Side-chain replacements in a minibinder against an EDD domain protein

The target is an EDD domain protein from Aerococcaceae, possibly one domain of a longer chain.

Target sequence: MKIAYIVDSTAGLKDELKQHPDVYVLNLTINFANGDVYEDSTEDSKVKAFYQRLKEETQLPTTAQPSPGEYYQLMDQLIANNYQAVIVINLSSQLSGTFQTSQMVLNEYSDRLMVTAIDSKGTSVVIENMLEQALEMQNMGLTFKEINEKLNWLAEESHIYMVIEDLNNLVKSGRLSSANAFLGSLLQIKPLLEFTDTGAVQVIEKIRTEKKVYKRWEEIVENALQKFPNGIHLRFAHGDAYEAVAAVQETMKKKFPQIKSFGIGYLTPVVGVHGGNGVKGMAIIPVATH

The starting binder has 88 residues: MIHIMASKEEDEDYPPLGSATVSDDGKIKYYGDSSNFEIDESKGIEVEDRKFRLKKISKEVKFVNFFDRSGKLLKRYDLDNQKEIEIV

Predicted complex (target, then binder):
Amino acid sequence: MKIAYIVDSTAGLKDELKQHPDVYVLNLTINFANGDVYEDSTEDSKVKAFYQRLKEETQLPTTAQPSPGEYYQLMDQLIANNYQAVIVINLSSQLSGTFQTSQMVLNEYSDRLMVTAIDSKGTSVVIENMLEQALEMQNMGLTFKEINEKLNWLAEESHIYMVIEDLNNLVKSGRLSSANAFLGSLLQIKPLLEFTDTGAVQVIEKIRTEKKVYKRWEEIVENALQKFPNGIHLRFAHGDAYEAVAAVQETMKKKFPQIKSFGIGYLTPVVGVHGGNGVKGMAIIPVATH
Amino acid sequence: MIHIMASKEEDEDYPPLGSATVSDDGKIKYYGDSSNFEIDESKGIEVEDRKFRLKKISKEVKFVNFFDRSGKLLKRYDLDNQKEIEIV
Repeated sequence: MKIAYIVDSTAGLKDELKQHPDVYVLNLTINFANGDVYEDSTEDSKVKAFYQRLKEETQLPTTAQPSPGEYYQLMDQLIANNYQAVIVINLSSQLSGTFQTSQMVLNEYSDRLMVTAIDSKGTSVVIENMLEQALEMQNMGLTFKEINEKLNWLAEESHIYMVIEDLNNLVKSGRLSSANAFLGSLLQIKPLLEFTDTGAVQVIEKIRTEKKVYKRWEEIVENALQKFPNGIHLRFAHGDAYEAVAAVQETMKKKFPQIKSFGIGYLTPVVGVHGGNGVKGMAIIPVATH
Repeated sequence: MIHIMASKEEDEDYPPLGSATVSDDGKIKYYGDSSNFEIDESKGIEVEDRKFRLKKISKEVKFVNFFDRSGKLLKRYDLDNQKEIEIV
């Protein structure tokens, strides 16, 4: 069965995945106050330039989802190229309208091919790893239905944790859960954040140092290893903070050699608008490919 | 086909509280949390040559945006001020 995979640009795909013949990326965009439009990217020079410009902006830029027209154009192309199924994996429906747009467009094609849109309830390296596992499952001979079931399981069971330098961008853009809107005393601390079961972003602990955050991450990983006897993938992502996450990954490799795989990815500029400079994330993704 | 998005914020990228499609023959399909809005095609907000009534709308919804299939914004309606917002 010929299956096409569509992800949004926040997946931050490494080049190997972007070059896969059955993988398609639709970009979100960034709108600066002066009218400049920046397309999302994983190219090192563009990502670095974005984070430098973000430091200098007096007015927080906005982000824009891919248009329905872009999804329609791609779906028509996929039909013309004899795809029999399409799987879309989107960033959290609580953070962007992209998932609902995917659902609306895909519904128009449901009588011509098998289609599904997956709300990852996350972003970044979670989407990338879900895509990697989906491609592996297809190579193992799993059907569209089986892959869809396992991807929805991954969306439910994967978790993202973050530490950020400043909550300001999340608050200004409206992407911090309303349950945490009254935590104005979070100034001068390093809050530990998570994506909730619905894919919203919330503060879960007030932690004063990054060292203590990383120790808390070790505890979370230890608990996850007990919960998932078939193993986990551990992923890190950063907003212009590679060295910090690289050091954390090395500590985790030494402490938990049983983890199935490790990796470091980007928080692309679109995600960086909301998370700000210096964001560091850890994603725990269970193994579905056993 | 008309795409309709109910939003808490004016920002176009802010995740909608609910969405719907209305086909040319009037079939309505809802996406997201359907408890936040309900619509029919009868009277009210004029979008091109069609009219839409907001039958149910939660207090969290501040804007209702109408798009064509391509994603072109056809109309933005501000619920607090009950007026059309200029499309830029």

The target's site combines a strand carrying Thr62 to Ala64, loops around Ser96 and Arg175, and helices bearing Tyr72 and Gln100 to Glu108. All structures and binding outcomes here are computed, and none has been measured. Each variant is built from and compared with the working design, the best so far, which changes only when a variant improves on it.

1. The binder takes leucine in place of Asp13, proline in place of Lys29 and glutamate in place of Arg69. On the target, loop residue Asp13 hydrogen-bonds to Thr63 and Ser96 and forms a salt bridge with Arg175, strand residue Lys29 bonds to Asn107, and loop residue Arg69 pairs with Glu108. The combination is predicted to strongly disfavor binding. No reliable pose emerges, and any of these disrupted polar pairings could be responsible.

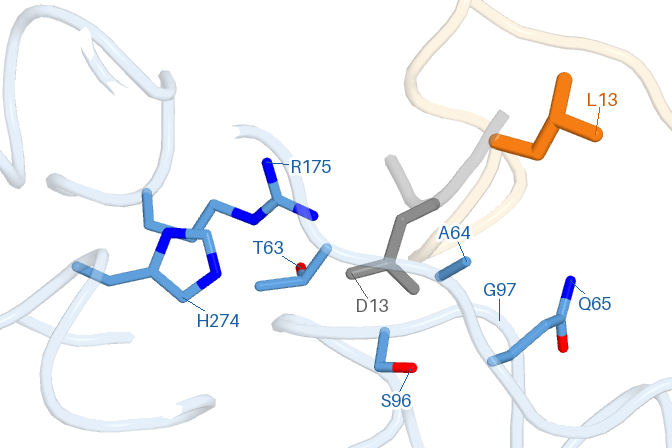
Leucine in place of Asp13, overlaid on the earlier pose near target Thr63, Ser96 and Arg175, with the old side chain gray, the new one orange and target residues blue. Each close-up shows one of several predicted models, with close polar atoms joined by dashes; only those that persist from model to model count as bonds in the text.

2. Lysine goes in place of Asp13, tyrosine in place of Pro15 and isoleucine in place of Ala20. Beside Asp13, Pro15 rests on the target's Gln94 to Ser96 loop, while strand residue Ala20 grazes target Met104. Against the working design, predicted binding is far worse. The binder cannot be placed confidently; repulsion between lysine and target Arg175 is one possible contributor.

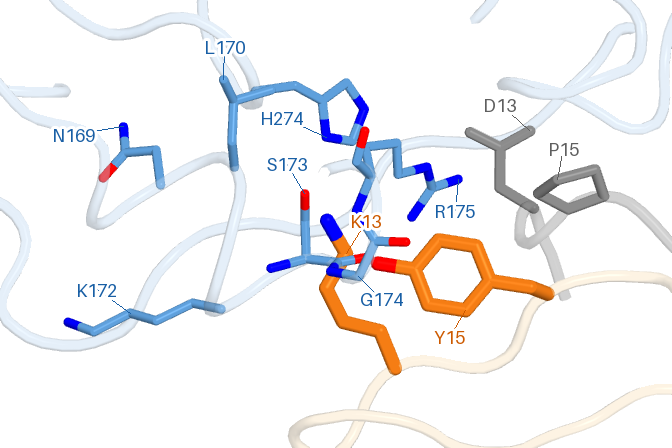
Lysine in place of Asp13 and tyrosine in place of Pro15, overlaid on the earlier pose near target Lys172 to Arg175.

3. Glutamine goes in place of Met5, which sits in the binder's first strand and brushes target Gln65, Thr101 and Met104. In terms of predicted binding, this is an improvement, and Gln5 joins the working design. It only skims Met104, so contacts do not explain the gain, though a polar side chain may suit this loosely packed spot.

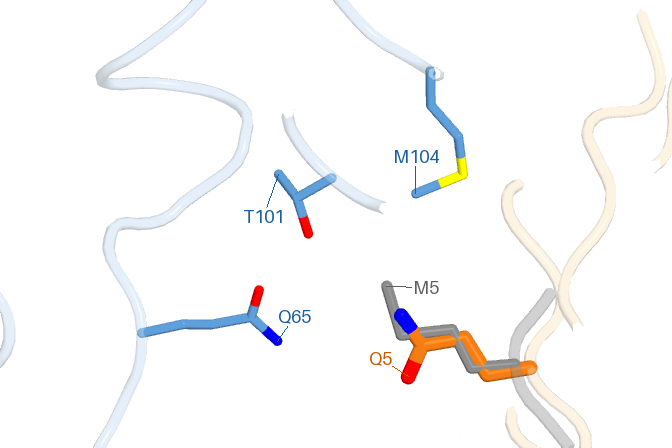
Glutamine in place of Met5, with target Gln65, Thr101 and Met104.

4. This variant has isoleucine in place of Met1, arginine in place of Glu12 and leucine in place of Asp13. Met1 lies against target Glu108, Glu12 grazes target Gln65, and Asp13 now also makes a backbone bond with target Gly97. Introduce these and the prediction is a steep decline in binding. The pose is uncertain, and the loss of the aspartate is again a suspect.

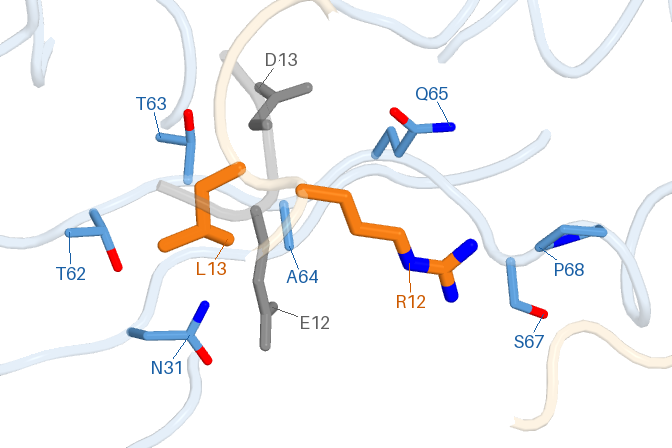
Leucine in place of Asp13 and arginine in place of Glu12, with target Thr62 to Gln65.

5. Phenylalanine goes in place of His3, glycine in place of Asp13 and isoleucine in place of Ser19. Flanking the Asp13 loop, strand residue His3 now contacts target Pro68 and Met104, and Ser19 hydrogen-bonds to target Gln100. These replacements are expected to disfavor binding heavily. No dependable pose results. Neither glycine nor isoleucine offers a side-chain hydrogen bond, which may matter.

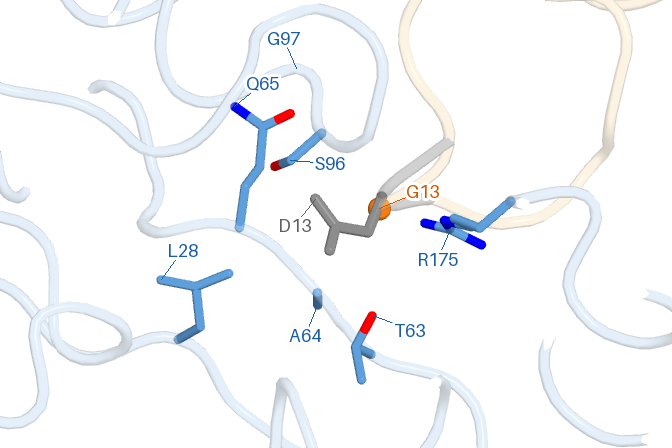
Glycine in place of Asp13, with target Thr63, Ser96 and Arg175.

6. The binder receives tyrosine in place of Asp11, leucine in place of Asp13 and asparagine in place of Gly32. Both aspartates pair with target Arg175, and loop residue Gly32 brushes target Gln100. The computed comparison puts this far below the working design. Its pose is unresolved, plausibly because Arg175 loses both acidic partners.

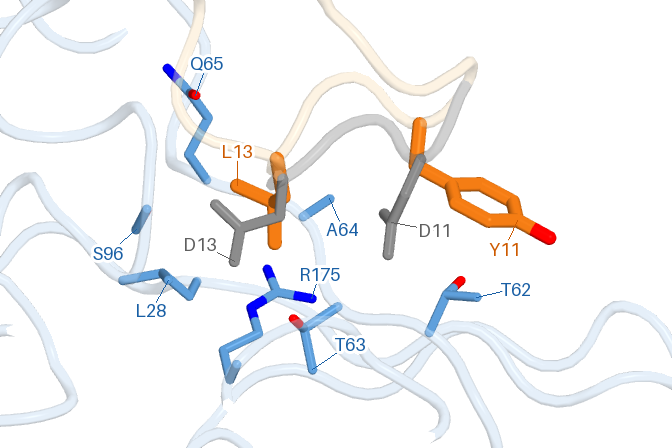
Tyrosine in place of Asp11 and leucine in place of Asp13, with target Thr62, Thr63 and Arg175.

7. Glutamate goes in place of Gly18, a strand residue just within reach of target Gln100. For predicted binding, this is a large step backward. Glu18 still only grazes Gln100, so the contacts leave the drop unexplained.

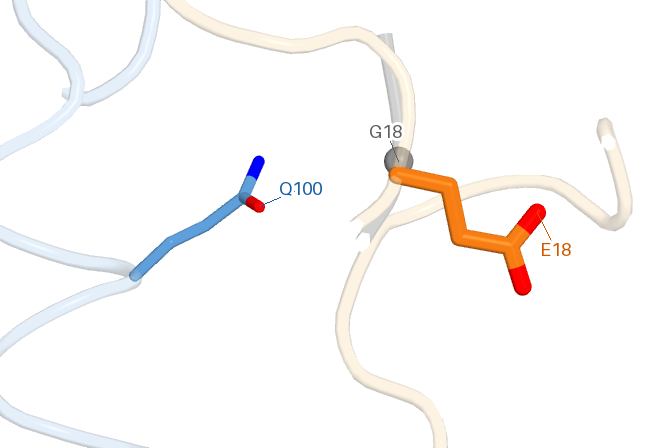
Glutamate in place of Gly18, with target Gln100.

8. Asparagine goes in place of Met1, glycine in place of His3 and histidine in place of Arg69. Met1 and Arg69 meet target Glu108, Arg69 also leans on target Tyr72, and His3 covers target Pro68 and Met104. Make these replacements and modelled binding declines. Asn1 gains a hydrogen bond to Glu108, and Gln5 one to target Thr101, but Gly3 and His69 hardly reach the target, and Ser70 loses its backbone bond to target Gly69. The lost packing and salt bridge probably outweigh the gains.

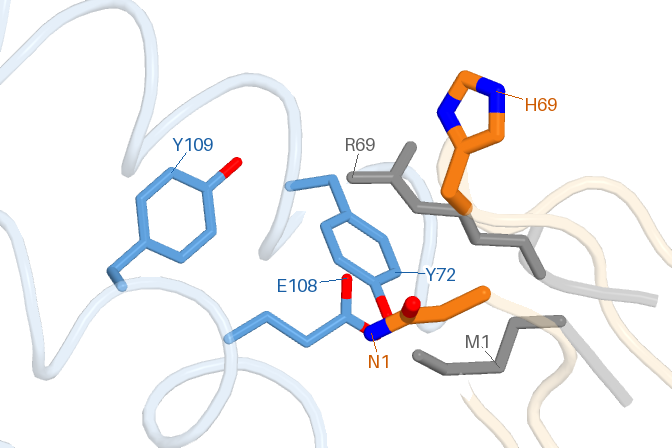
Histidine in place of Arg69 and asparagine in place of Met1, with target Tyr72, Glu108 and Tyr109.

9. Tyrosine alone goes in place of Asp13, the partner of target Thr63, Ser96 and Arg175. It is predicted to disfavor binding strongly. No credible pose remains, so changing this position is enough to unsettle the model. A bulky, neutral ring probably cannot stand in for a compact carboxylate.

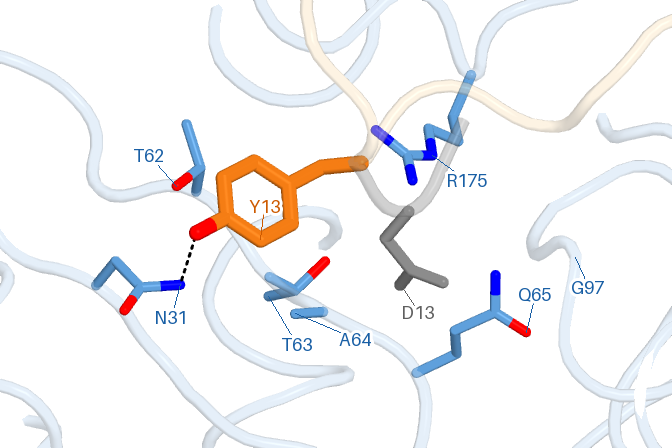
Tyrosine in place of Asp13, with target Thr63, Gly97 and Arg175.

10. This variant carries proline in place of Asp11, glutamate in place of Asp13 and proline in place of Arg69. The aspartates form salt bridges with target Arg175, and the arginine with target Glu108. Relative to the working design, expected binding is much worse. The placement is unreliable. Glutamate keeps the charge but reaches farther, while the prolines remove charges and may distort the backbone.

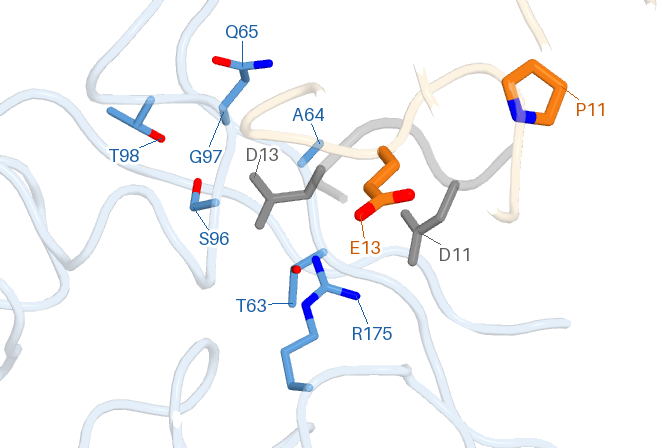
Glutamate in place of Asp13 and proline in place of Asp11, overlaid on the earlier pose near target Thr63, Ser96 and Arg175.

11. Leucine alone goes in place of Asp13, amid the same polar target groups. In predicted binding, this is a major setback. Again there is no trustworthy pose. Leucine is branched like aspartate, which suggests that shape without polarity is insufficient. This replacement could by itself account for variants 1, 4 and 6.

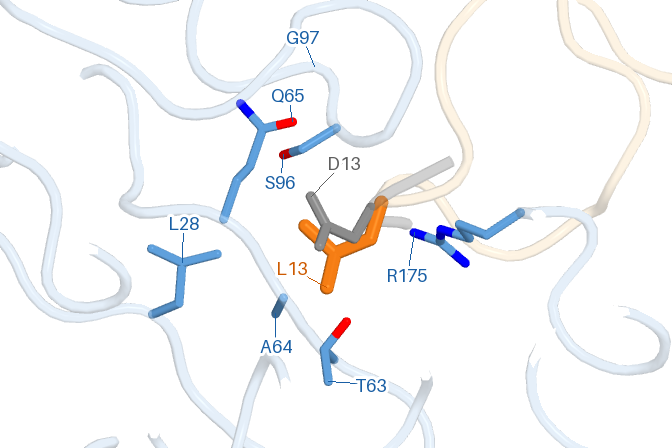
Leucine in place of Asp13, with target Thr63, Ser96 and Arg175.

12. Aspartate goes in place of His3, isoleucine in place of Ala20 and threonine in place of Tyr31. His3 packs against target Met104 and Ala20 brushes it, while loop residue Tyr31 lies across target Gln103 and Met104 and bonds to Asn107. Introduce this set and computed binding falls sharply. The pose is indeterminate even with Asp13 intact, perhaps because both rings against Met104 are gone.

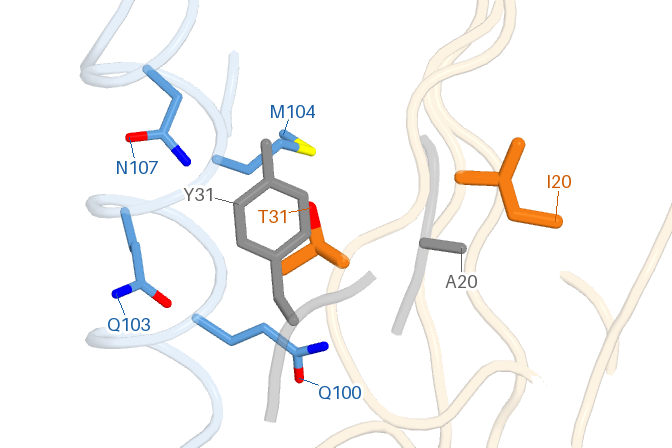
Threonine in place of Tyr31 and isoleucine in place of Ala20, with target Gln100, Gln103, Met104 and Asn107.

13. The binder takes isoleucine in place of Met1, glutamate in place of Asp13 and glutamate in place of Arg69. Met1 and Arg69 contact target Glu108, and Asp13 contacts target Arg175. Together the replacements greatly disfavor predicted binding. No pose is convincing. Glu13 may be too long, but Glu69 could also repel Glu108, so the causes cannot be separated.

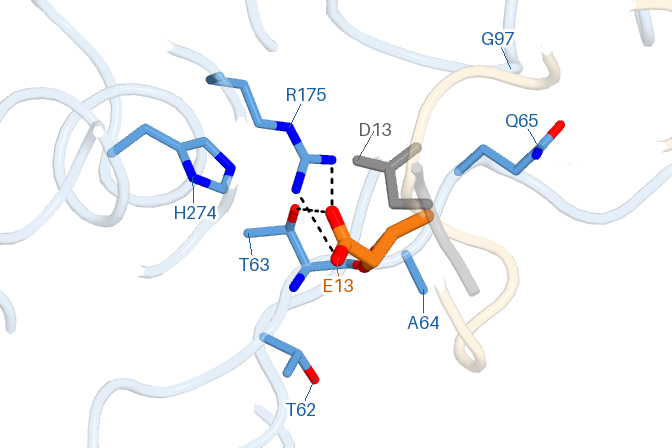
Glutamate in place of Asp13, with target Thr63, Gly97 and Arg175.

14. Lysine goes in place of both Glu9 and Glu12, and threonine in place of Ser19. Strand residue Glu9 has no lasting contact, Glu12 grazes target Gln65, and Ser19 bonds to target Gln100. Predicted binding comes out better, and all three enter the working design. Thr19 keeps the hydrogen bond and adds a backbone one to Gln100, while Pro16 settles against target Gly97. Neither lysine makes steady contact, Asp11 loses its salt bridge, and Asp13 loses its bonds to target Thr63 and Ser96. Threonine's preference for strands may help, but its contribution is not isolated.

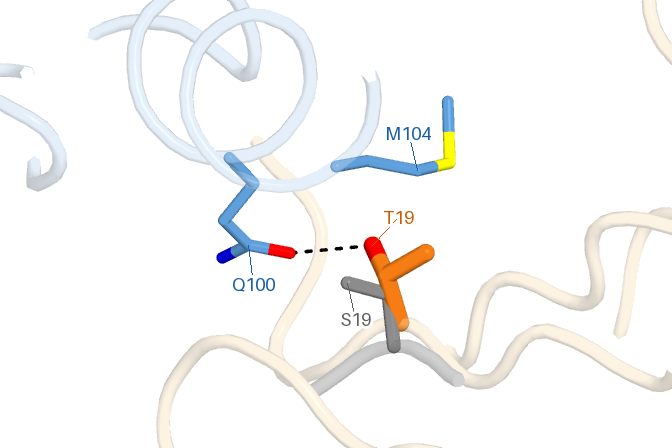
Threonine in place of Ser19, with target Gln100 and Met104.

15. Arginine goes in place of Pro15, tyrosine in place of Thr21 and glutamine in place of Lys29. Pro15 nestles against target Gln94 to Ser96 and Arg175, strand residue Thr21 against target Met104, and Lys29 now only brushes target Asn107. In terms of expected binding, this is a large loss. The model finds no secure pose. Arg15 may loosen the loop or repel Arg175, and Tyr21 may crowd Met104.

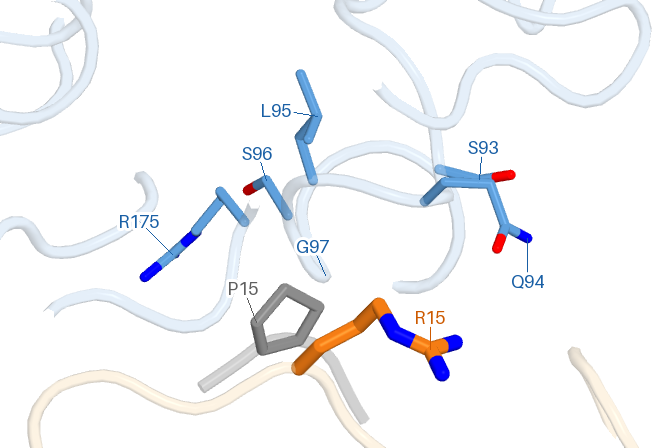
Arginine in place of Pro15, with target Ser93 to Gly97 and Arg175.

16. Glutamate goes in place of Gly18, isoleucine in place of Phe37 and lysine in place of Leu73. Gly18 skims target Gln100, and the other two sit in loops with no lasting target contact. Introduce these and predicted binding improves, so all three are kept. Their contacts are essentially unchanged. Elsewhere, Lys9 bonds to the backbone of target Ser173, Lys12 meets target Ala64 and Asp11 regains target Arg175, while Met1 and Pro16 lose packing. The benefit may be indirect. Given variant 7, the effect of Glu18 appears to depend on the surrounding sequence.

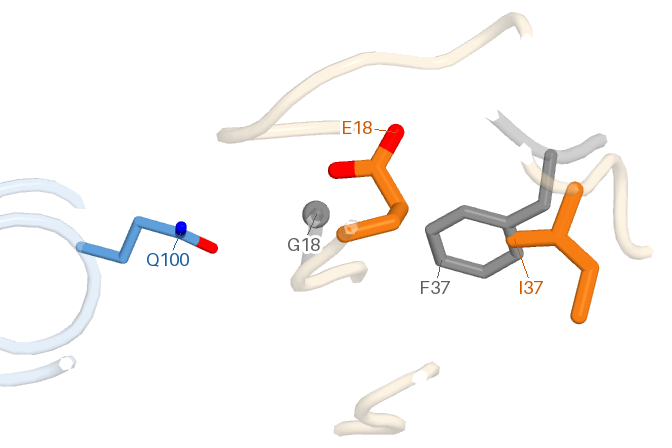
Glutamate in place of Gly18 and isoleucine in place of Phe37, with target Gln100.

Variant 16 is the best overall, with a confidently modelled interface and far better predicted binding than the start. It carries Gln5, Lys9, Lys12, Glu18, Thr19, Ile37 and Lys73.

Final sequence: MIHIQASKKEDKDYPPLETATVSDDGKIKYYGDSSNIEIDESKGIEVEDRKFRLKKISKEVKFVNFFDRSGKKLKRYDLDNQKEIEIV

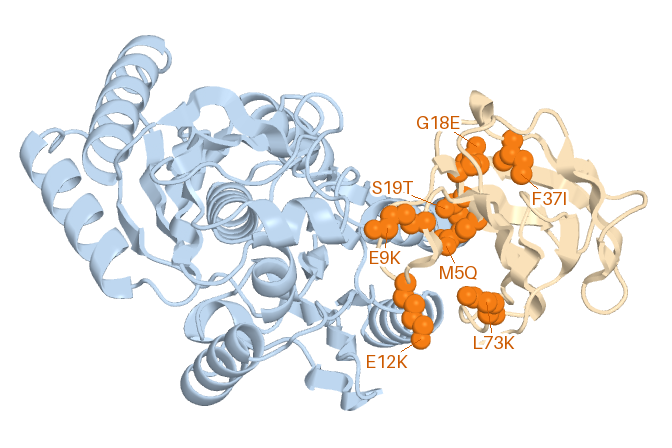
The final complex, with the target pale blue, the binder pale orange and side chains that differ from the start as orange spheres.

The predictions most clearly favor aspartate at binder position 13, where the final model has a short acidic side chain bonding to target Thr63 and Ser96 and pairing with Arg175. Asp11 supports that pairing, and Tyr14 and Pro15 pack against the neighboring target loops. Along the target helix, the models favor a small hydroxyl side chain at binder position 19 for Gln100, and His3, Thr21 and Tyr31 around Met104. Binder Tyr31 and Lys29 supply hydrogen bonds to target Asn107, and Arg69 supplies a positive charge for target Glu108. These supporting preferences are less certain, because those positions change only in combinations.

Above all, the predictions argue against leucine or tyrosine at binder position 13, and no other replacement there appears in an improved variant. More tentatively, they discourage bulky replacements for Pro15, removing the rings against target Met104, and giving up Arg69.